# Designing a nanobody against a CSD domain-containing protein

The target is a CSD domain-containing protein from Actinomycetes.

Target sequence: MVPATVYRWKPTNGTGVIRTDDGTYVWFHVSDLDGLRYADVHEGLPVEVVIDWTPQDKFECRAEHVRPPSPLSAP

Starting nanobody: EVQLVESGGGLVQPGRSLTLSCAASGFTVSGNYVGWYRQAPGKQRELVAAIVGTTIRYADSVKGRFTISRDNAKNSIYLQMNSLRPEDTALYYCAARYVDIPFMYWGQGTQVTVSS

Here is the predicted structure of the unmutated complex.
């Protein structure tokens, strides 16, 4: 799991982009949400992500899982 | 206009080495995110090696055999491939992006075929 933040969110398409703290952009689909409600997703939402290094469209990688931050990752 | 042009592919025997090069124009390699991906027939494109910030990443299948590097003066990215195996056969793509832009630029690929 890698700490990250939702960078872009398109709820009409159910897709978005996550930016990790180290600067990786991760494409995700709503089916990748794990423990997060669709209605709670917005740009700026803190998350943790499991990265699949398979490119999606012009993105360098995509999410395998997008999860709420663990308590130990939060300030 | 950004262009990434790969070269150095070819047909090689197992166990041999090959160096891939990627010349960038309209894009500055220094300080940005760069990498190599590959796509074997019937498979999805996958990461081979990348320089991400201060970190270098390798796919598990190539660790210890492949080395990514860059030459900022030549604005170029390299992949040194040692101990090549038939399963390394693929179209190899140079990839790059600016650190604050989420979209990758892709080259057209160079074919590497490892066969007896």
């Amino acid at each position: 799991m890698v700490p990250a933040t939702v960078y872009r969110w398109k709820p009409t398409n159910g897709t978005g982009v996550i930016r990790t703290d180290d600067g990786t952009y991760v494409w995700f689909h709503v089916s990748d949400l794990d423990g997060l409600r669709y209605a709670d997703v917005h740009e700026g939402l803190p998350v943790e992500v499991v990265i699949d290094w398979t490119p999606q469209d012009k993105f360098e990688c995509r999410a395998e899982h997008v999860r709420p931050p663990s308590p130990l990752s939060a300030p | 206009e950004v262009q990434l042009v790969e070269s150095g592919g070819g047909l090689v025997q197992p166990g041999r080495s090959l160096t891939l090069s990627c010349a960038a124009s309209g894009f500055t390699v220094s300080g940005n995110y760069v990498g190599w991906y590959r796509q074997a027939p019937g498979k999805q494109r996958e990461l081979v090696a990348a320089i991400v910030g201060t970190t270098i990443r390798y796919a598990d299948s190539v660790k210890g055999r492949f080395t990514i590097s860059r030459d900022n003066a030549k604005n170029s990215i390299y992949l040194q491939m040692n101990s090549l195996r038939p399963e390394d056969t693929a179209l190899y793509y140079c990839a790059a992006r600016y650190v604050d832009i989420p979209f990758m630029y892709w080259g057209q690929g160079t074919q590497v075929t490892v066969s007896s």

Every structure here, and every gain or loss in binding, is a computed estimate rather than a measurement.

## The CDR2 and CDR3 loops

Step 1 makes two replacements in the binder, V52N and M104L (numbering runs sequentially along each chain). The short version: likely better binding. The starting design has no reliable placement on the target, but this variant does. In CDR2, N52 hydrogen-bonds to the backbone of target G23. In CDR3, L104 forms a backbone-to-backbone hydrogen bond with target K58 and rests against K58 and E60. Both target residues have hydrocarbon stems that could suit a leucine, though either replacement may account for the gain. This variant becomes the working design.

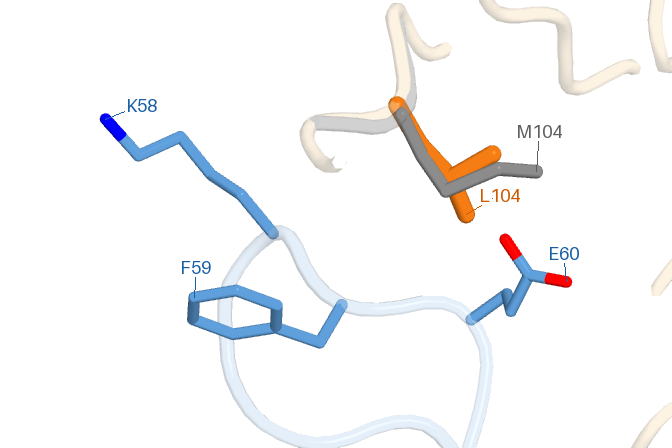
M104L beside target K58, F59 and E60, with the old side chain in gray, the new one in orange and the target's residues in blue. Each close-up shows one of several predicted models, with close polar atoms joined by dashes; the text counts only contacts that most of the models share.

In step 2, it is N52S with R97I that is evaluated, and the result is a far looser predicted binder than the working design. Binder R97, in CDR3, hydrogen-bonds to the backbone of target G23, lies against target Y25 and forms a salt bridge with target E60. An isoleucine side chain can supply neither polar interaction, and serine shortens the reach of position 52 toward G23. The variant cannot be placed with confidence and is set aside.

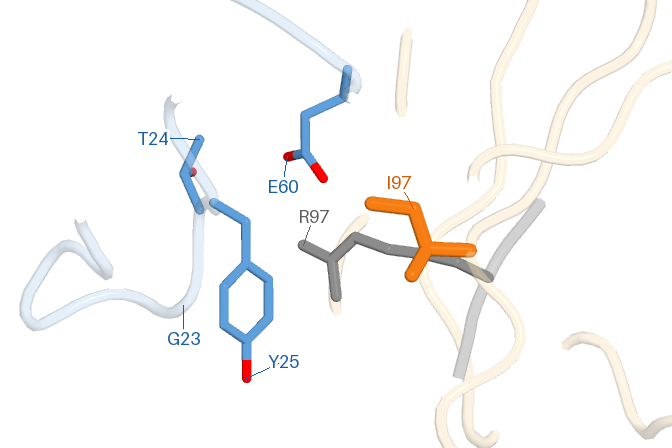
R97I laid onto the earlier design's pose, with target G23, T24, Y25 and E60.

If R57M and L104Y are engineered into the binder, as in step 3, the target is expected to find it a far looser partner. In the working design, R57 of CDR2 lies against target W53, a familiar pairing of arginine with an aromatic ring. Methionine removes that charge, while tyrosine puts a broad ring where leucine meets target K58 and E60. No dependable complex emerges to show what the new side chains touch.

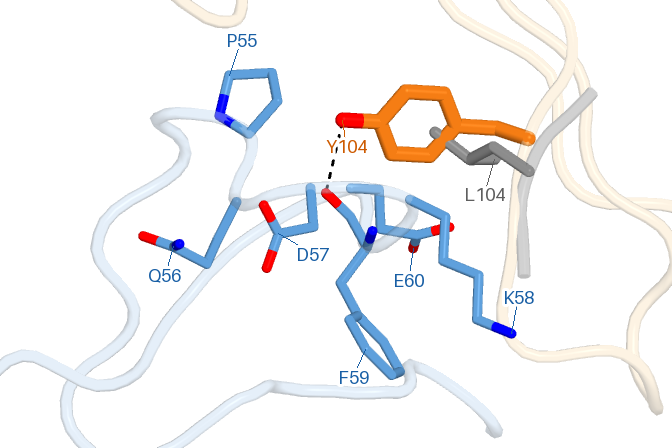
L104Y with target P55, Q56, D57, K58, F59 and E60.

Step 4 pairs R57I with L104Y, and in silico the affinity declines sharply relative to the working design. The same contacts with target W53, K58 and E60 are at stake, and the binder's position is again uncertain. The shared tyrosine is a reasonable suspect, but both steps also remove binder R57, so the cause remains open.

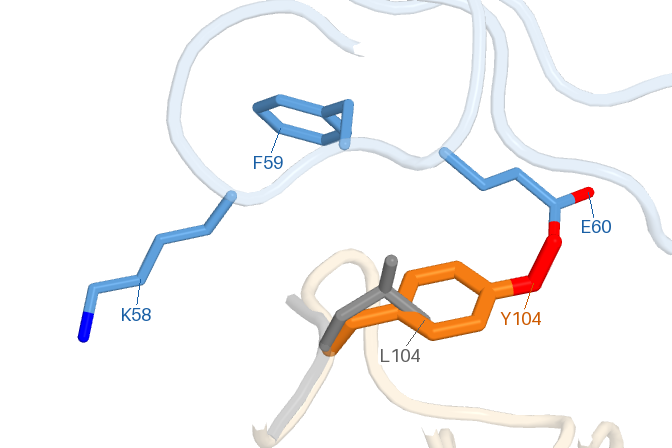
L104Y with target K58, F59 and E60.

## CDR3 and the target loop around K58

Step 5 introduces D100N and L104N. Basically, the pair pushes predicted binding far downward. Binder D100 only grazes target Y7 and Y25, whereas L104 sits firmly against target K58 and E60. Asparagine is roughly leucine-shaped but polar, so lost nonpolar contact is a plausible explanation. The lost charge at position 100 may also matter, and there is no trustworthy binding geometry to inspect.

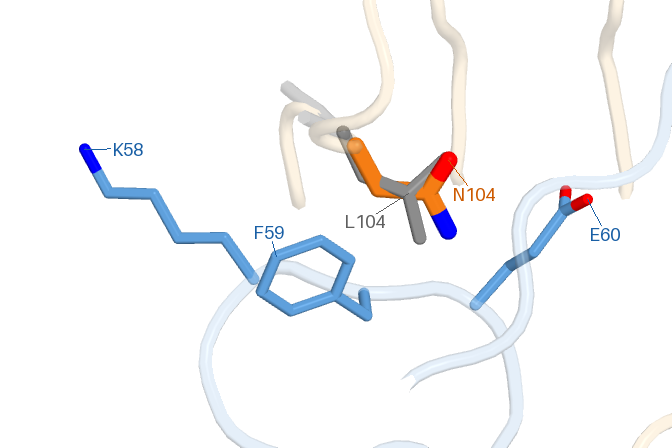
L104N beside target K58, F59 and E60.

The annotation for step 6, L104G alone: strongly affinity-reducing, by prediction. Glycine keeps the backbone atoms that bond to target K58, but it has no side chain to lay against K58 and E60, and it makes a loop more flexible. The binder loses its defined placement, which suggests that the backbone bond needs support from the side chain.

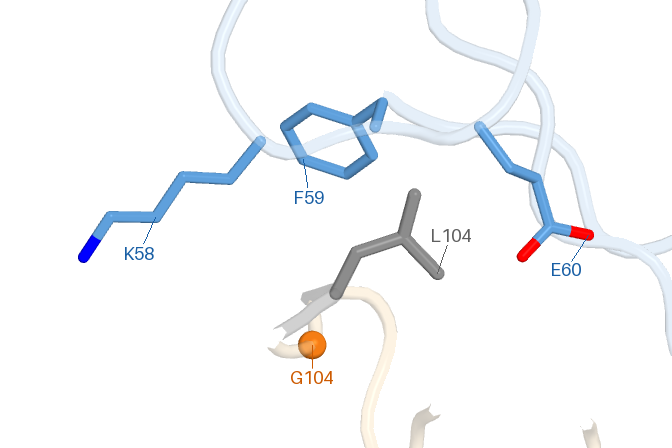
L104G beside target K58, F59 and E60.

The short version for L104V, step 7: likely worse binding. The loss is milder than with glycine, though the complex is still unresolved. Valine is nonpolar, but it is shorter than leucine and branches closer to the backbone, so it may reach target K58 and E60 less well. Shape appears to matter here along with hydrophobicity, and the working design keeps L104.

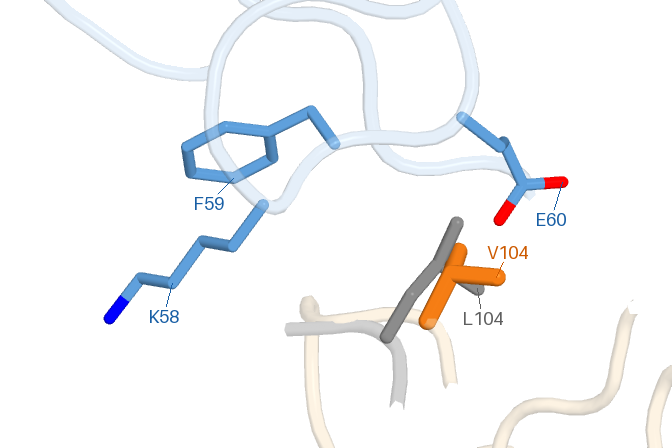
L104V beside target K58, F59 and E60.

## The surface around target G23, Y25 and E60

In step 8, it is R57Y with R97L that is tested, and the modelled binder holds the target far more loosely than the working design does. Tyrosine could in principle stack on target W53 in place of arginine. Leucine, however, cannot reproduce R97's bonds to target G23 and E60. That is a likely source of the loss, although two replacements and an uncertain complex prevent a firm assignment.

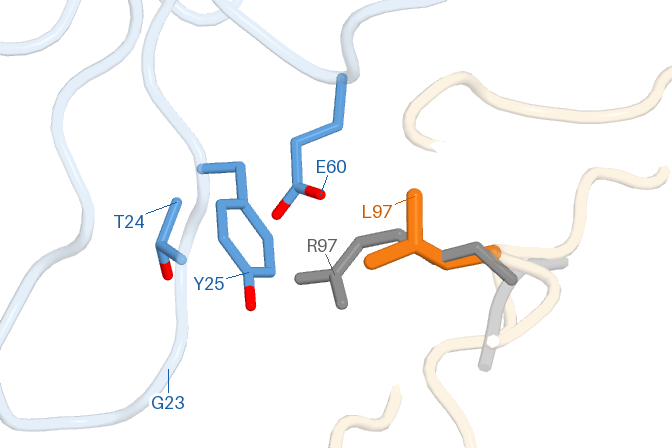
R97L laid onto the earlier design's pose, with target G23, T24, Y25 and E60.

If Y33K and R97Y are built in, as in step 9, the target is predicted to find the binder a much looser partner. Binder Y33, in CDR1, normally leans on target E60, the same glutamate that pairs with R97. The variant effectively swaps the positions of a ring and a positive charge, and no convincing arrangement results. Having both groups nearby is apparently insufficient without the original geometry.

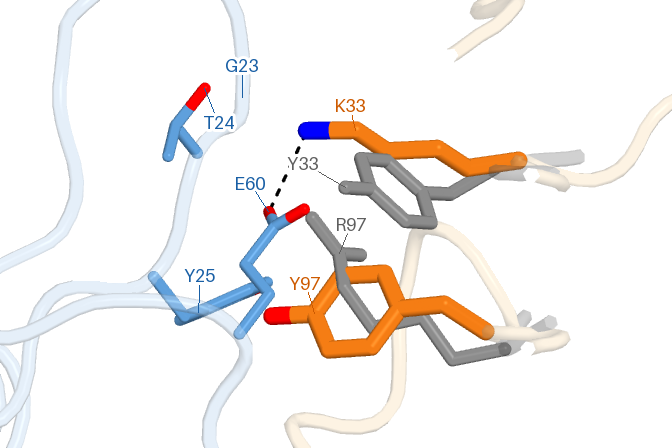
R97Y and Y33K with target G23, T24, Y25 and E60.

Step 10 combines N52S and D100F, and in silico the affinity declines relative to the working design. Serine may be too short to keep asparagine's bond to target G23. Phenylalanine might seem a good partner for target Y7 and Y25, which D100 only brushes, but no reliable structure supports such a contact.

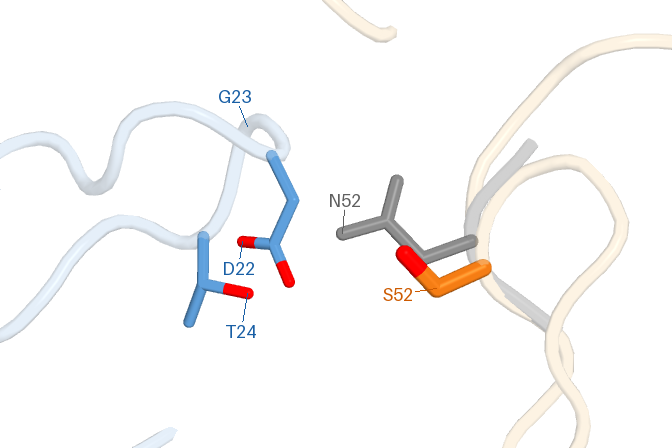
N52S beside target D22, G23 and T24.

Step 11 brings Y33N and N52F, which basically push expected binding downward. The first removes the ring that rests on target E60, and the second exchanges a hydrogen-bond partner of target G23 for a bulky ring. Too little side chain at one site or too much at the other could be responsible, but the placement is too uncertain to tell. The working design remains that of step 1.

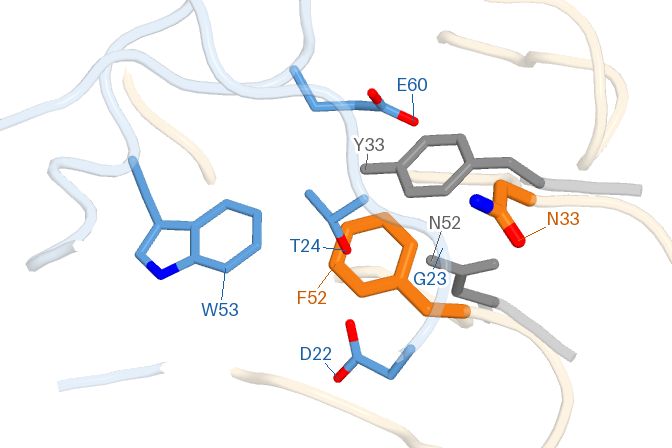
N52F and Y33N with target D22, G23, T24, W53 and E60.

## CDR3 and its neighbouring loops

The annotation for step 12, F103S: predicted to enhance affinity. Binder F103 lies against target K58, whereas the smaller serine hardly reaches it. Meanwhile, the binder's framework residue W106 gains a hydrogen bond to the backbone of target D57. Removing the ring may let this stretch of the binder settle more favorably along the target loop, so the benefit could lie away from the replaced residue. F103S joins the working design.

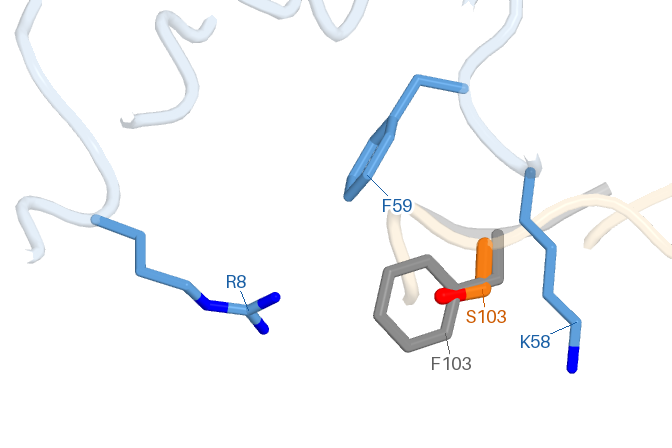
F103S beside target R8, K58 and F59.

The short version for R97A with D100W, step 13: likely far worse binding. Alanine strips away the side chain that links target G23, Y25 and E60. A tryptophan at position 100, previously in faint contact with target Y7 and Y25, does not rescue the variant and may add a cost of its own. As with the earlier variants lacking R97, no well-defined complex is obtained.

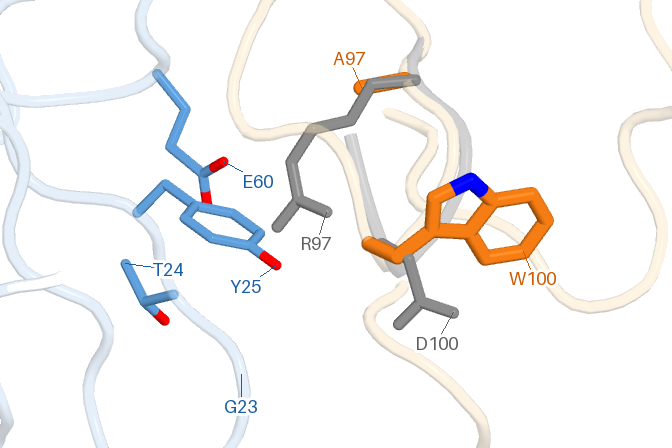
R97A and D100W laid onto the earlier design's pose, with target G23, T24, Y25 and E60.

In step 14, it is Y33R with D100S that is evaluated, and the result is a looser predicted binder than the working design. Where Y33 simply rests on target E60, R33 forms a salt bridge with it and a hydrogen bond to target T24. S100 keeps only a glancing contact with target Y25. Elsewhere, binder N52 shifts its hydrogen bond from the backbone of target G23 to that of D22, binder V99 loses its backbone hydrogen bond to target Y25, and binder P102 comes away from target Y7. The new polar bonds seem not to repay the disturbance to CDR3, and neither replacement is kept.

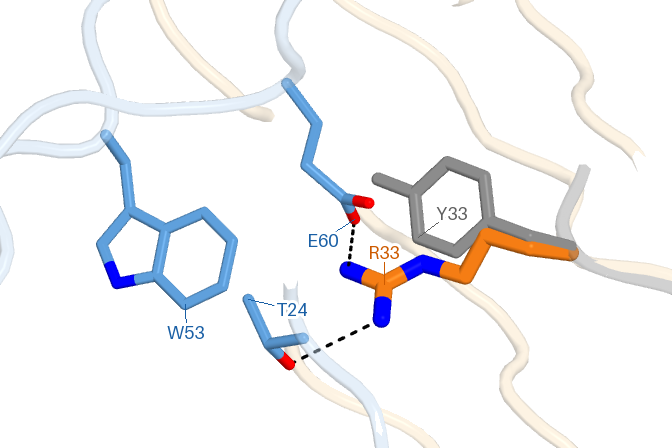
Y33R with target T24, W53 and E60.

If R97Y and L104D are engineered in, as in step 15, the target is expected to find the binder a far looser partner. Tyrosine cannot maintain the salt bridge to target E60, and aspartate puts a negative charge where leucine lies against target K58 and E60. Attraction to that glutamate may thus give way to repulsion, although the variant yields no credible arrangement in which to check this.

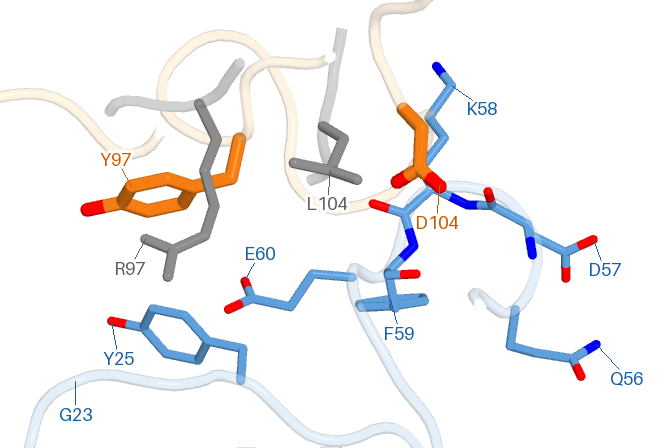
R97Y and L104D laid onto the earlier design's pose, with target G23, Y25 and Q56 through E60.

Step 16 combines N52L and S103E, and in silico the affinity improves over the working design. Where S103 only skims target K58, E103 forms a salt bridge with target R8 and lies against target K58 and F59. L52 gives up the hydrogen bond to target G23 and rests against that residue instead. Binder P102 also gains contact with target V17, and binder L104 with target F59. The new charge pair and closer CDR3 packing offer a plausible explanation, but the credit cannot be divided between the replacements. Both are carried forward.

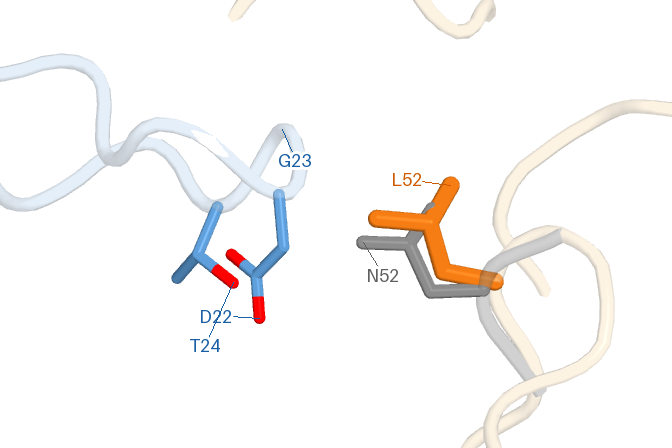
N52L beside target D22, G23 and T24.

## The whole interface

The best design in the series comes from step 16. It differs from the start by V52L, F103E and M104L and is predicted to bind far better, with moderate confidence in the modelled interface.

Final nanobody: EVQLVESGGGLVQPGRSLTLSCAASGFTVSGNYVGWYRQAPGKQRELVAAILGTTIRYADSVKGRFTISRDNAKNSIYLQMNSLRPEDTALYYCAARYVDIPELYWGQGTQVTVSS

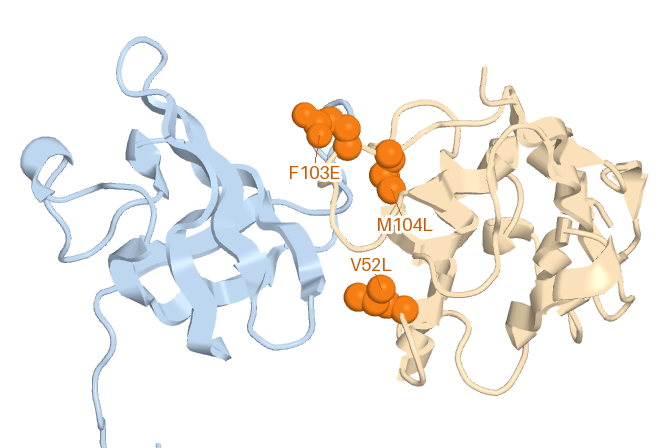
The final complex, with the target in pale blue, the binder in pale orange and the side chains that differ from the start as orange spheres.

The predictions favor a binder whose CDR3 spans the target's strands and its loop around K58. Binder position 104 prefers leucine, which combines a backbone bond to target K58 with packing across K58, F59 and E60. Position 97 appears to need arginine to reach target G23, Y25 and E60: every variant without it fares far worse, though each carries a second replacement. At 103, serine is preferred to phenylalanine, and a glutamate facing target R8 does better still when accompanied by L52. That pairing also suggests position 52 can meet target G23 through nonpolar contact, without a hydrogen bond.

Around this core, binder V99 bonds through its backbone to target Y25, and binder P102 nestles against target Y7, V17, Y25 and F59. Binder Y33 rests on target E60, and binder R57 and L47 on target W53. The framework contributes further, with Q44 against target T54 and with Y37, R45 and W106 around target P55. Y37 and W106 also bond to the target backbone at E60 and D57, respectively, although none of these framework positions is varied.

The predictions disfavor shrinking binder L104 and, on the evidence of paired replacements, making it polar or aromatic, removing R97 or R57, or changing Y33 or D100. They favor adding a charge pair where the existing CDR3 contacts stay intact.